Biochemist: The target is a DUF6573 family protein from Desulfovibrio, possibly just one domain, and the binder is a nanobody.

Target sequence: MKDEQFEYIHVYSRRKALEDGVLVDVSEQARQTGFKVPVAVSQALYAGYIAPDEELLKDGQSVEGRLHDLLTMVQAAAVKRWDGSRVEFDCIFLMRPRIIEKVRCVATIGPGDNGEAVLTVFMPLDE

Starting nanobody: QVQLVESGGGLVQAGGSLRLSCAASERNFSTYQYGWFRQAPGKEREFVAAIDTLEDSTDYADSVKGRFTISRDNNKNTISLQMNSLKPEDTAVYYCAAGPLILDPRNQGNAIHWGQGTQVTVSS

Co-folded model of the target and the binder:
Amino acid sequence: MKDEQFEYIHVYSRRKALEDGVLVDVSEQARQTGFKVPVAVSQALYAGYIAPDEELLKDGQSVEGRLHDLLTMVQAAAVKRWDGSRVEFDCIFLMRPRIIEKVRCVATIGPGDNGEAVLTVFMPLDE
Amino acid sequence: QVQLVESGGGLVQAGGSLRLSCAASERNFSTYQYGWFRQAPGKEREFVAAIDTLEDSTDYADSVKGRFTISRDNNKNTISLQMNSLKPEDTAVYYCAAGPLILDPRNQGNAIHWGQGTQVTVSS
Repeated sequence: MKDEQFEYIHVYSRRKALEDGVLVDVSEQARQTGFKVPVAVSQALYAGYIAPDEELLKDGQSVEGRLHDLLTMVQAAAVKRWDGSRVEFDCIFLMRPRIIEKVRCVATIGPGDNGEAVLTVFMPLDE
Repeated sequence: QVQLVESGGGLVQAGGSLRLSCAASERNFSTYQYGWFRQAPGKEREFVAAIDTLEDSTDYADSVKGRFTISRDNNKNTISLQMNSLKPEDTAVYYCAAGPLILDPRNQGNAIHWGQGTQVTVSS
């Protein structure tokens, strides 16, 4: 008797990851930046660096601005270093008055739930 | 390291047809999208058509829609542009280009690799 006959495959879909907040959909702004595929950012990267806290909001930081910076860096990295599936790049975020953090980011292309090309942006520790 | 070589250009009368071919190096063919741009004398280079290697999704400039067909053969690492109902305004050097699958192929700044070009001349 083969084990495959009794196995129920538990698949964690991209749709479910988006519903759970494990991935944050940024496709609309990505399209405006020049991406032709759906794009999502990991929860850790989004919450840690894209969504500004109250102090950062007072300093004029915004989700839109930080996301634009991230997406622009993905675009630049893809043009310079495309290997077909993955690019790595650094993105710089203002995190406190006069304090800058350089964050290592990864963008990978893979199949979505229907086999379409989708892009996910995350930090190496999120893998 | 992708090398692109165009062929199939030439002289043709208006209303005629040509088939352009772009041979890509075998390395990483399936990880790019490919397209054709053209440049007429004294004009900016313009987008003509693109095809991605994953979904066979195609995109065409309005000026060539219905007349030109882009296709690919992943086994031979080639991209083809069938050009029908040619007009004198289609006269240009045609360039094959390759770029990342994730970016808009209409923007020539997104292309990483370019061929040397092939001349198409359509006489009236």

Where is the site?

Structural biologist: It spans the target's loop residues G34 to K36 with V37, a second loop from W82 to G84, helical Q75, A78 and V79, and strand residues I109 and A117. Numbering runs sequentially along each chain, and mutations are always the nanobody's. Every structure and binding effect here is computed, not measured.

Biochemist: What happens with L101N, I102L and L103I in CDR3?

Structural biologist: L101 touches target I109, and L103 lies on target F35 and Q75. I102 nestles among target F35, V37, A78, W82, I109 and L119, with a backbone hydrogen bond to K36. The variant is expected to reduce affinity sharply. No reliable pose emerges, so the three effects cannot be separated.

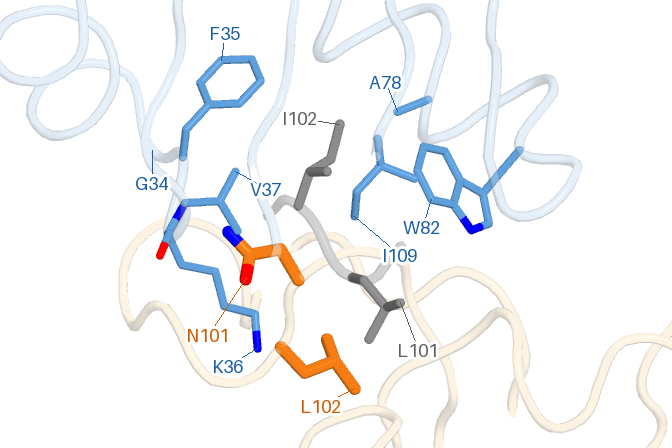
I102L and L101N are overlaid on the earlier pose near target F35, W82 and I109, with old side chains gray, new ones orange and target residues blue. The close-ups each come from a single predicted structure, whose polar contacts are dashed; the discussion ignores those that don't recur across predictions.

Biochemist: And L103Q alone?

Structural biologist: This replaces the leucine on target F35 and Q75, and is expected to reduce affinity greatly. The binding mode becomes uncertain, probably because a polar amide covers the phenylalanine poorly.

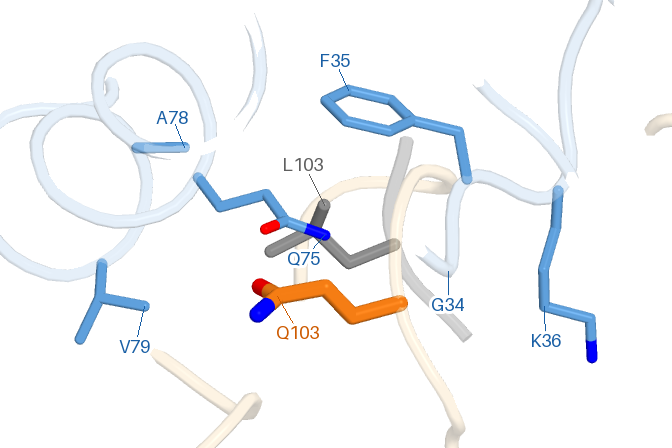
L103Q is shown with target F35, Q75 and A78.

Biochemist: What about T31R in CDR1 with L54N in CDR2?

Structural biologist: T31 touches target G84 and hydrogen-bonds to W82 through its backbone, while L54 grazes target A117. The pair is expected to enhance affinity and becomes the working design. R31 keeps those contacts, rests on target D83 and bonds to its backbone. N54 makes no lasting contact, and nanobody E55 lets go of target E116 and A117. Arginine's reach toward an acidic loop may help, though neither mutation is isolated.

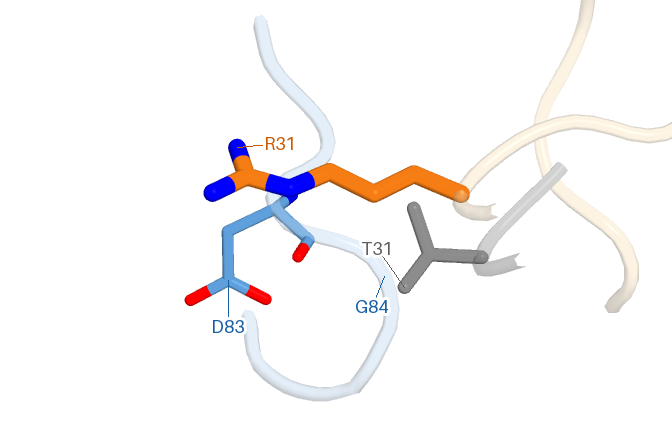
T31R is shown with target D83 and G84.

Biochemist: How do P100T and I112R fare in CDR3?

Structural biologist: P100 rests on target A78 and W82, and I112 on V79 and W82. Together the mutations are expected to reduce affinity. Both keep their partners, and R112 adds hydrogen bonds to the backbone of V79 and W82. However, nanobody R31 and Y32 lose their hold on W82, which may outweigh the gain.

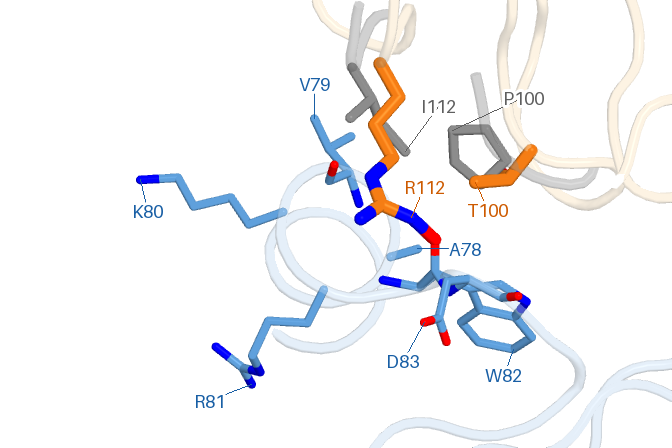
I112R and P100T are shown with target A78, V79 and W82.

Biochemist: And P100H by itself?

Structural biologist: Replacing that same proline on target A78 and W82 is expected to enhance affinity, so H100 joins the working design. It keeps both contacts and hydrogen-bonds to the W82 backbone. Nanobody L103 now reaches target A78, and D104 and N110 gain contacts with target G34, although CDR1 loosens from W82. A compact, polar ring seems to seat CDR3 better.

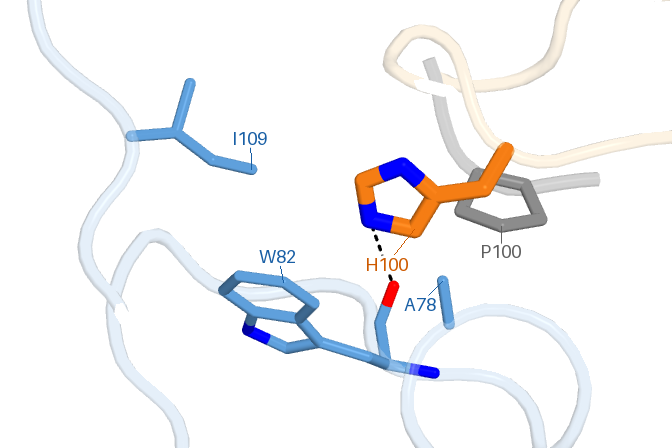
P100H is shown with target A78, W82 and I109.

Biochemist: What do R31I, L101G and N107T do?

Structural biologist: R31 bonds to the target's D83 backbone. L101 now only skims target K36, V37 and A117, and N107 skims Q75. The set is expected to reduce affinity steeply, and the complex cannot be placed with confidence. Glycine might make CDR3 too flexible, but that is conjecture.

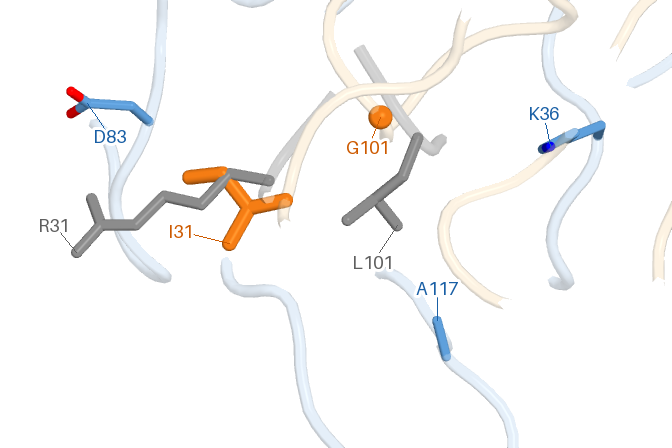
R31I and L101G are overlaid on the earlier pose near target K36, D83 and A117.

Biochemist: How about L103Y, P105V and N110T?

Structural biologist: L103 covers target F35, Q75 and A78, P105 brushes K36, and N110 hydrogen-bonds to Q75 and the G34 backbone. These mutations are expected to reduce affinity markedly, with no trustworthy pose. Tyrosine may crowd the leucine's place, and threonine may fall short of the asparagine's partners.

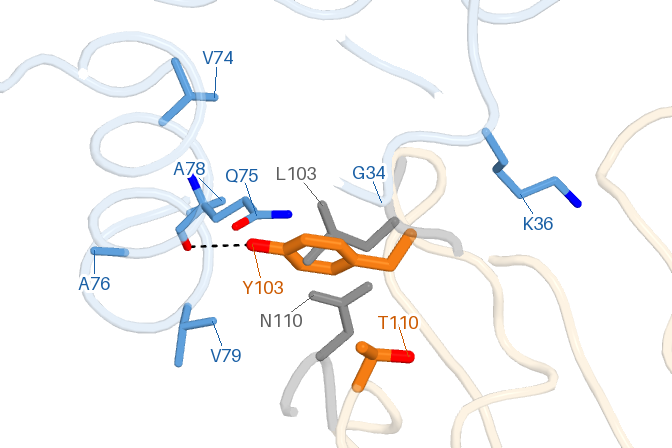
L103Y and N110T are shown with target G34, Q75 and A78.

Biochemist: What about L103K alone?

Structural biologist: Exchanging the leucine on target F35, Q75 and A78 for lysine is expected to reduce affinity heavily. Again no dependable pose results. As with glutamine, a polar tip probably suits this largely nonpolar patch badly.

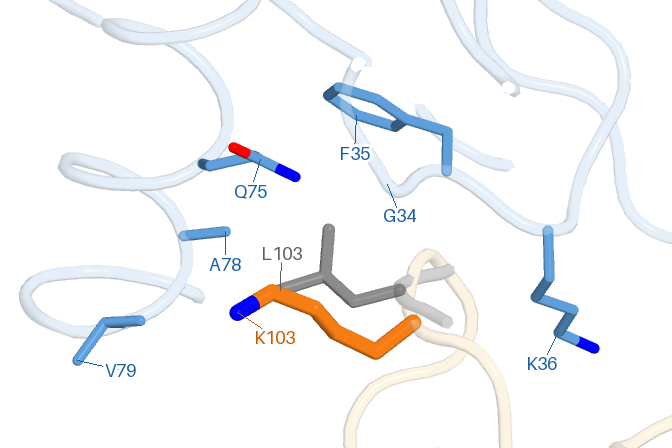
L103K is shown with target F35, Q75 and A78.

Biochemist: And E55D with I102V?

Structural biologist: E55 has no stable target contact, while I102 fills the hydrophobic pocket between target F35 and W82. The variant is expected to reduce affinity substantially. D55 stays unengaged. V102 retains target F35, V37, I109 and the K36 backbone bond, but loses A78, W82 and L119. Looser packing could contribute, though the pairing leaves the cause open.

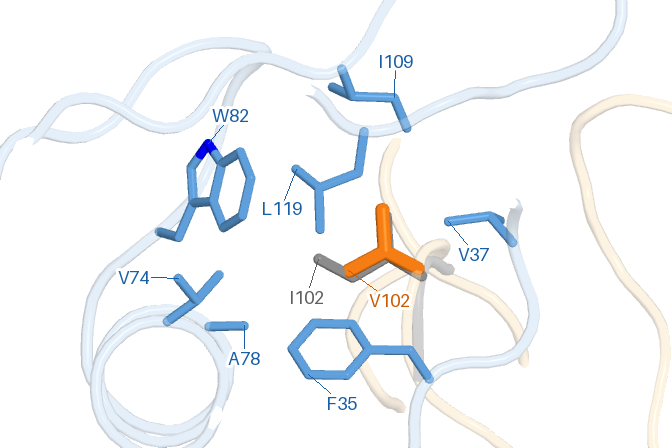
I102V is shown with target F35, V37, W82 and I109.

Biochemist: What comes of R31V, Y32F and P105Y?

Structural biologist: R31 bonds to the target's D83 backbone, while Y32 and P105 lightly touch target R81 and K36, respectively. A large reduction in affinity is expected. V31 and F32 settle on D83, and Y105 on K36, but R31's bond goes, as do the contacts of nanobody D104 and N110 with target G34. The new packing apparently cannot make up for those losses.

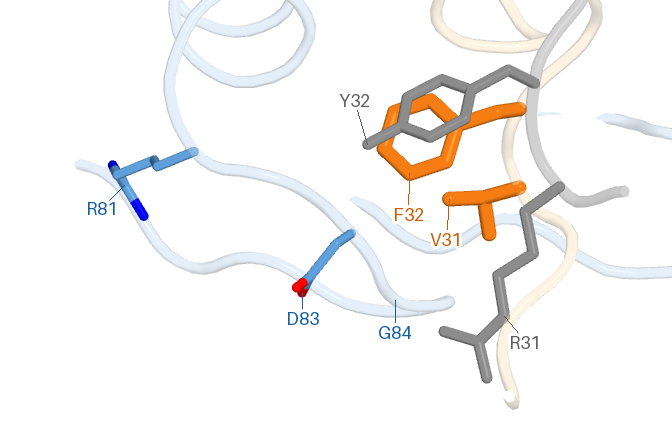
R31V and Y32F are shown with target R81, D83 and G84.

Biochemist: And R31I, Q33N and G109R?

Structural biologist: R31 has its bond to target D83, Q33 hydrogen-bonds to target K36, and the nanobody's G109 grazes target V79. This combination is expected to reduce affinity strongly. I31 merely leans on D83, N33 scarcely reaches K36, and R109 finds no steady partner. The missing hydrogen bonds are a plausible cause.

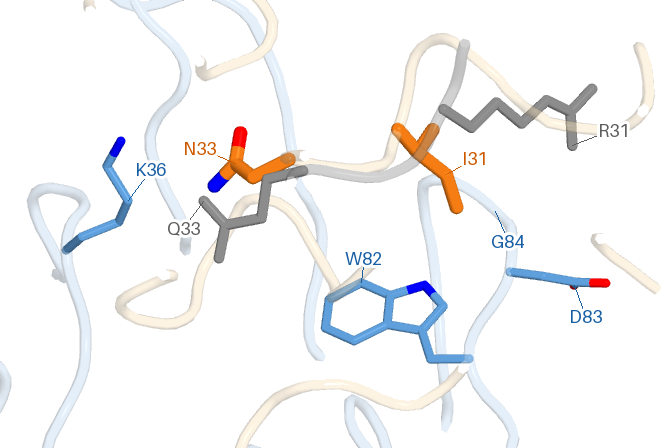
R31I and Q33N are shown with target K36 and D83.

Biochemist: What about H100Y with D104T?

Structural biologist: H100 sits on target A78 and W82, bonding to the latter's backbone, and D104 pairs backbone to backbone with target G34. The two are expected to reduce affinity severely, and the pose is unresolved. Tyrosine may be too bulky, or threonine may distort the backbone pairing.

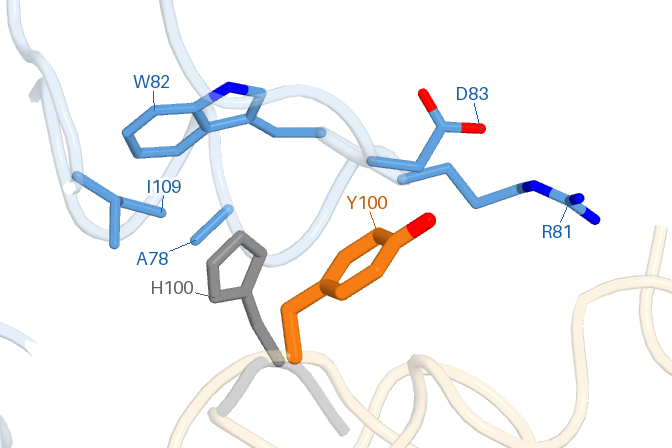
H100Y is overlaid on the earlier pose near target A78, W82 and I109.

Biochemist: How do I102F, G109S and N110Q turn out?

Structural biologist: I102 occupies the target's pocket, G109 is barely against target V79, and N110 bonds to target G34 and Q75. They are expected to reduce affinity considerably. F102 keeps the pocket contacts except L119, S109 holds nothing, and Q110 loses the asparagine's bonds. Nanobody L103 also leaves target A78. The longer amide may be misplaced, or the ring may shift the loop.

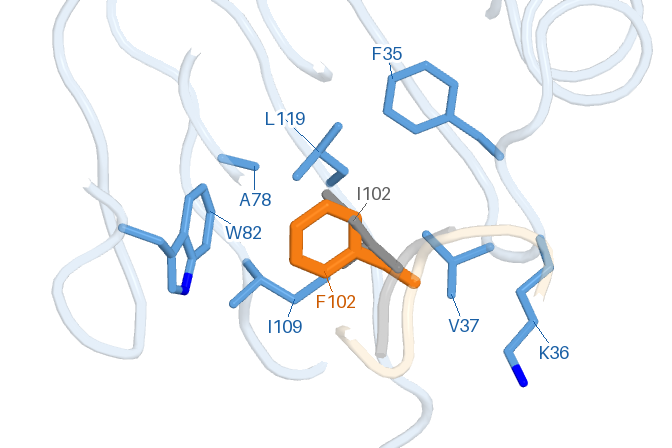
I102F is shown with target F35, V37, W82 and I109.

Biochemist: And Q33N, Y34M and H100N?

Structural biologist: Q33 bonds to target K36, Y34 has no regular target contact, and H100 lies against target A78 and W82. The variant is expected to reduce affinity by a wide margin. N33 hardly meets K36, and M34 remains unengaged. N100 keeps the bond to the W82 backbone but no longer packs on that residue, and the grip on target G34 loosens. Both asparagines may be too small.

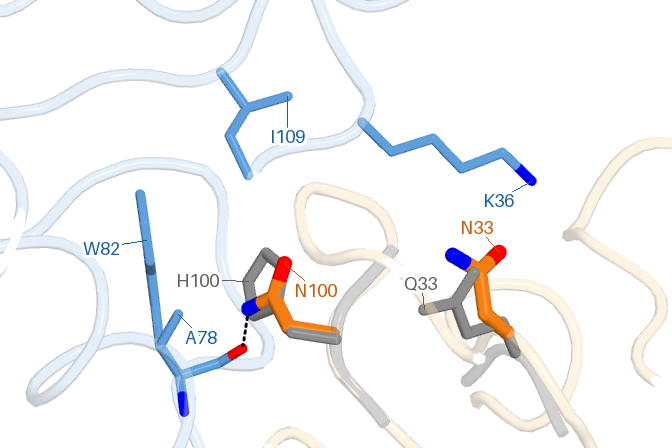
H100N and Q33N are shown with target K36, A78 and W82.

Biochemist: What about I102V, N107L and I112A?

Structural biologist: I102 sits in the target's pocket, N107 skims target Q75, and I112 rests on target V79. This set is expected to enhance affinity, and all three enter the working design. V102 makes the same contacts as it did alongside E55D, L107 brushes target G34, and A112 still touches V79. Nanobody H100 gains target I109, though its W82 backbone bond is no longer evident. Smaller side chains may let CDR3 settle differently, but the contacts do not explain valine's opposite outcomes.

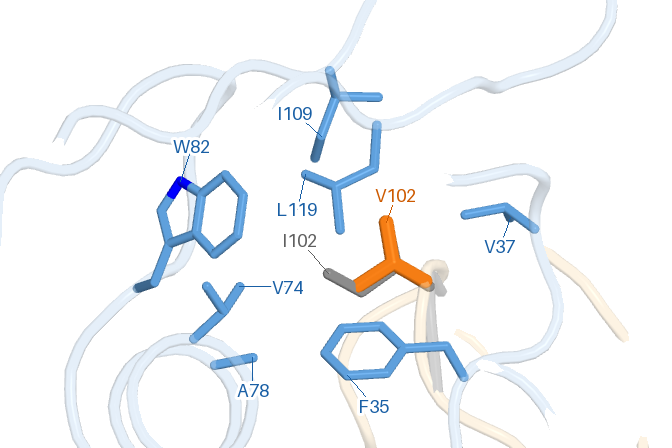
I102V is shown amid target F35, V37, A78 and I109.

Biochemist: What does H100F do alone?

Structural biologist: H100 now packs against target A78, W82 and I109. The swap is expected to reduce affinity greatly. F100 keeps A78 and W82 but trades I109 for D83, suggesting that a larger, nonpolar ring cannot sit where histidine does.

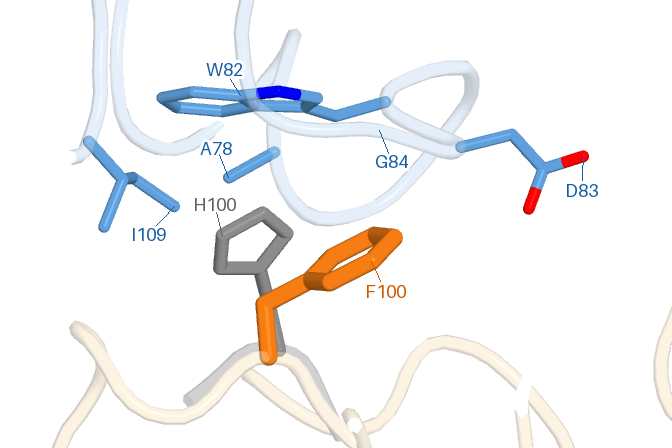
H100F is shown with target A78, W82, D83 and I109.

Biochemist: And Y32L?

Structural biologist: Y32 only grazes target D83. The mutation is expected to leave affinity about the same, so the working design keeps tyrosine. L32 has no persistent contact, and there was probably little to lose.

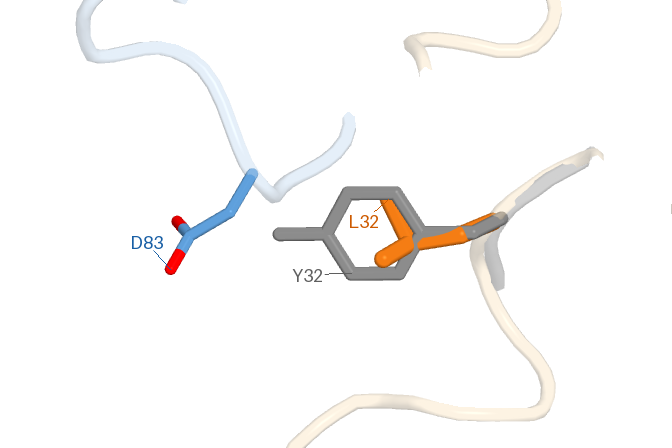
Y32L is shown with target D83.

Biochemist: How about R31S, Q33N and H100N?

Structural biologist: R31 now just brushes target D83 and G84, Q33 bonds to K36, and H100 touches A78, W82 and I109. The variant is expected to reduce affinity. S31 disengages, N33 barely reaches K36, and N100 retains only A78. Shortened reach at 33 and 100 is the likely explanation, though neither is isolated.

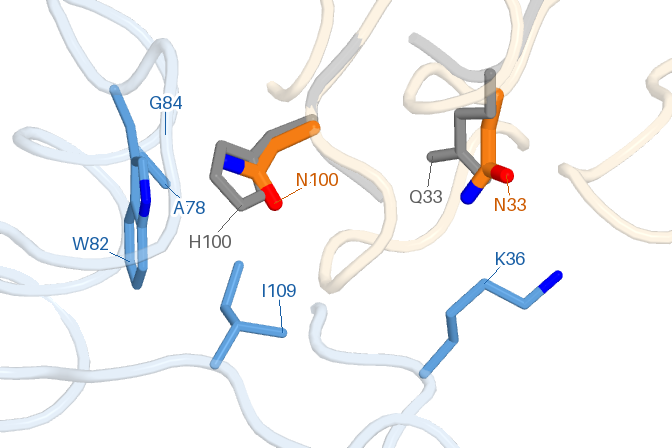
H100N and Q33N are shown with target K36, A78, W82 and I109.

Biochemist: Which design is best overall?

Structural biologist: The working design, carrying T31R, L54N, P100H, I102V, N107L and I112A. It is expected to enhance affinity greatly over the start, and its predicted interface is confident.

Final nanobody: QVQLVESGGGLVQAGGSLRLSCAASERNFSRYQYGWFRQAPGKEREFVAAIDTNEDSTDYADSVKGRFTISRDNNKNTISLQMNSLKPEDTAVYYCAAGHLVLDPRLQGNAAHWGQGTQVTVSS

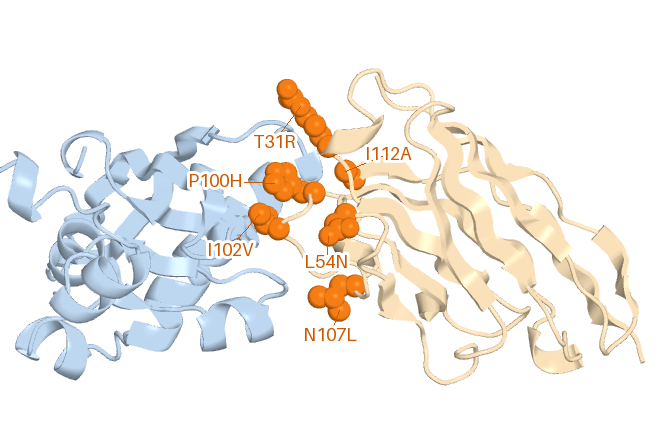
The final complex has the target in pale blue, the binder in pale orange and side chains that differ from the start as orange spheres.

Biochemist: So what does this target want from a binder?

Structural biologist: The predictions favor an interface carried by CDR3. That means histidine at 100 against target A78, W82 and I109, a branched hydrophobic residue at 102 against F35 and V37, and leucine at 103 over F35, Q75 and A78. The backbone at 102 and 104 pairs with target K36 and G34. Asparagine at 110 bonds to target G34 and Q75, while alanine at 112 suffices against V79. Outside CDR3, nanobody Q33 and D52 hold target K36 by a hydrogen bond and a salt bridge.

The clearest things to avoid are polar or charged residues at 103 and phenylalanine at 100. Shortening Q33 or replacing N110 also looks unfavorable, though only in combinations, and valine at 102 is favored only alongside L107 and A112.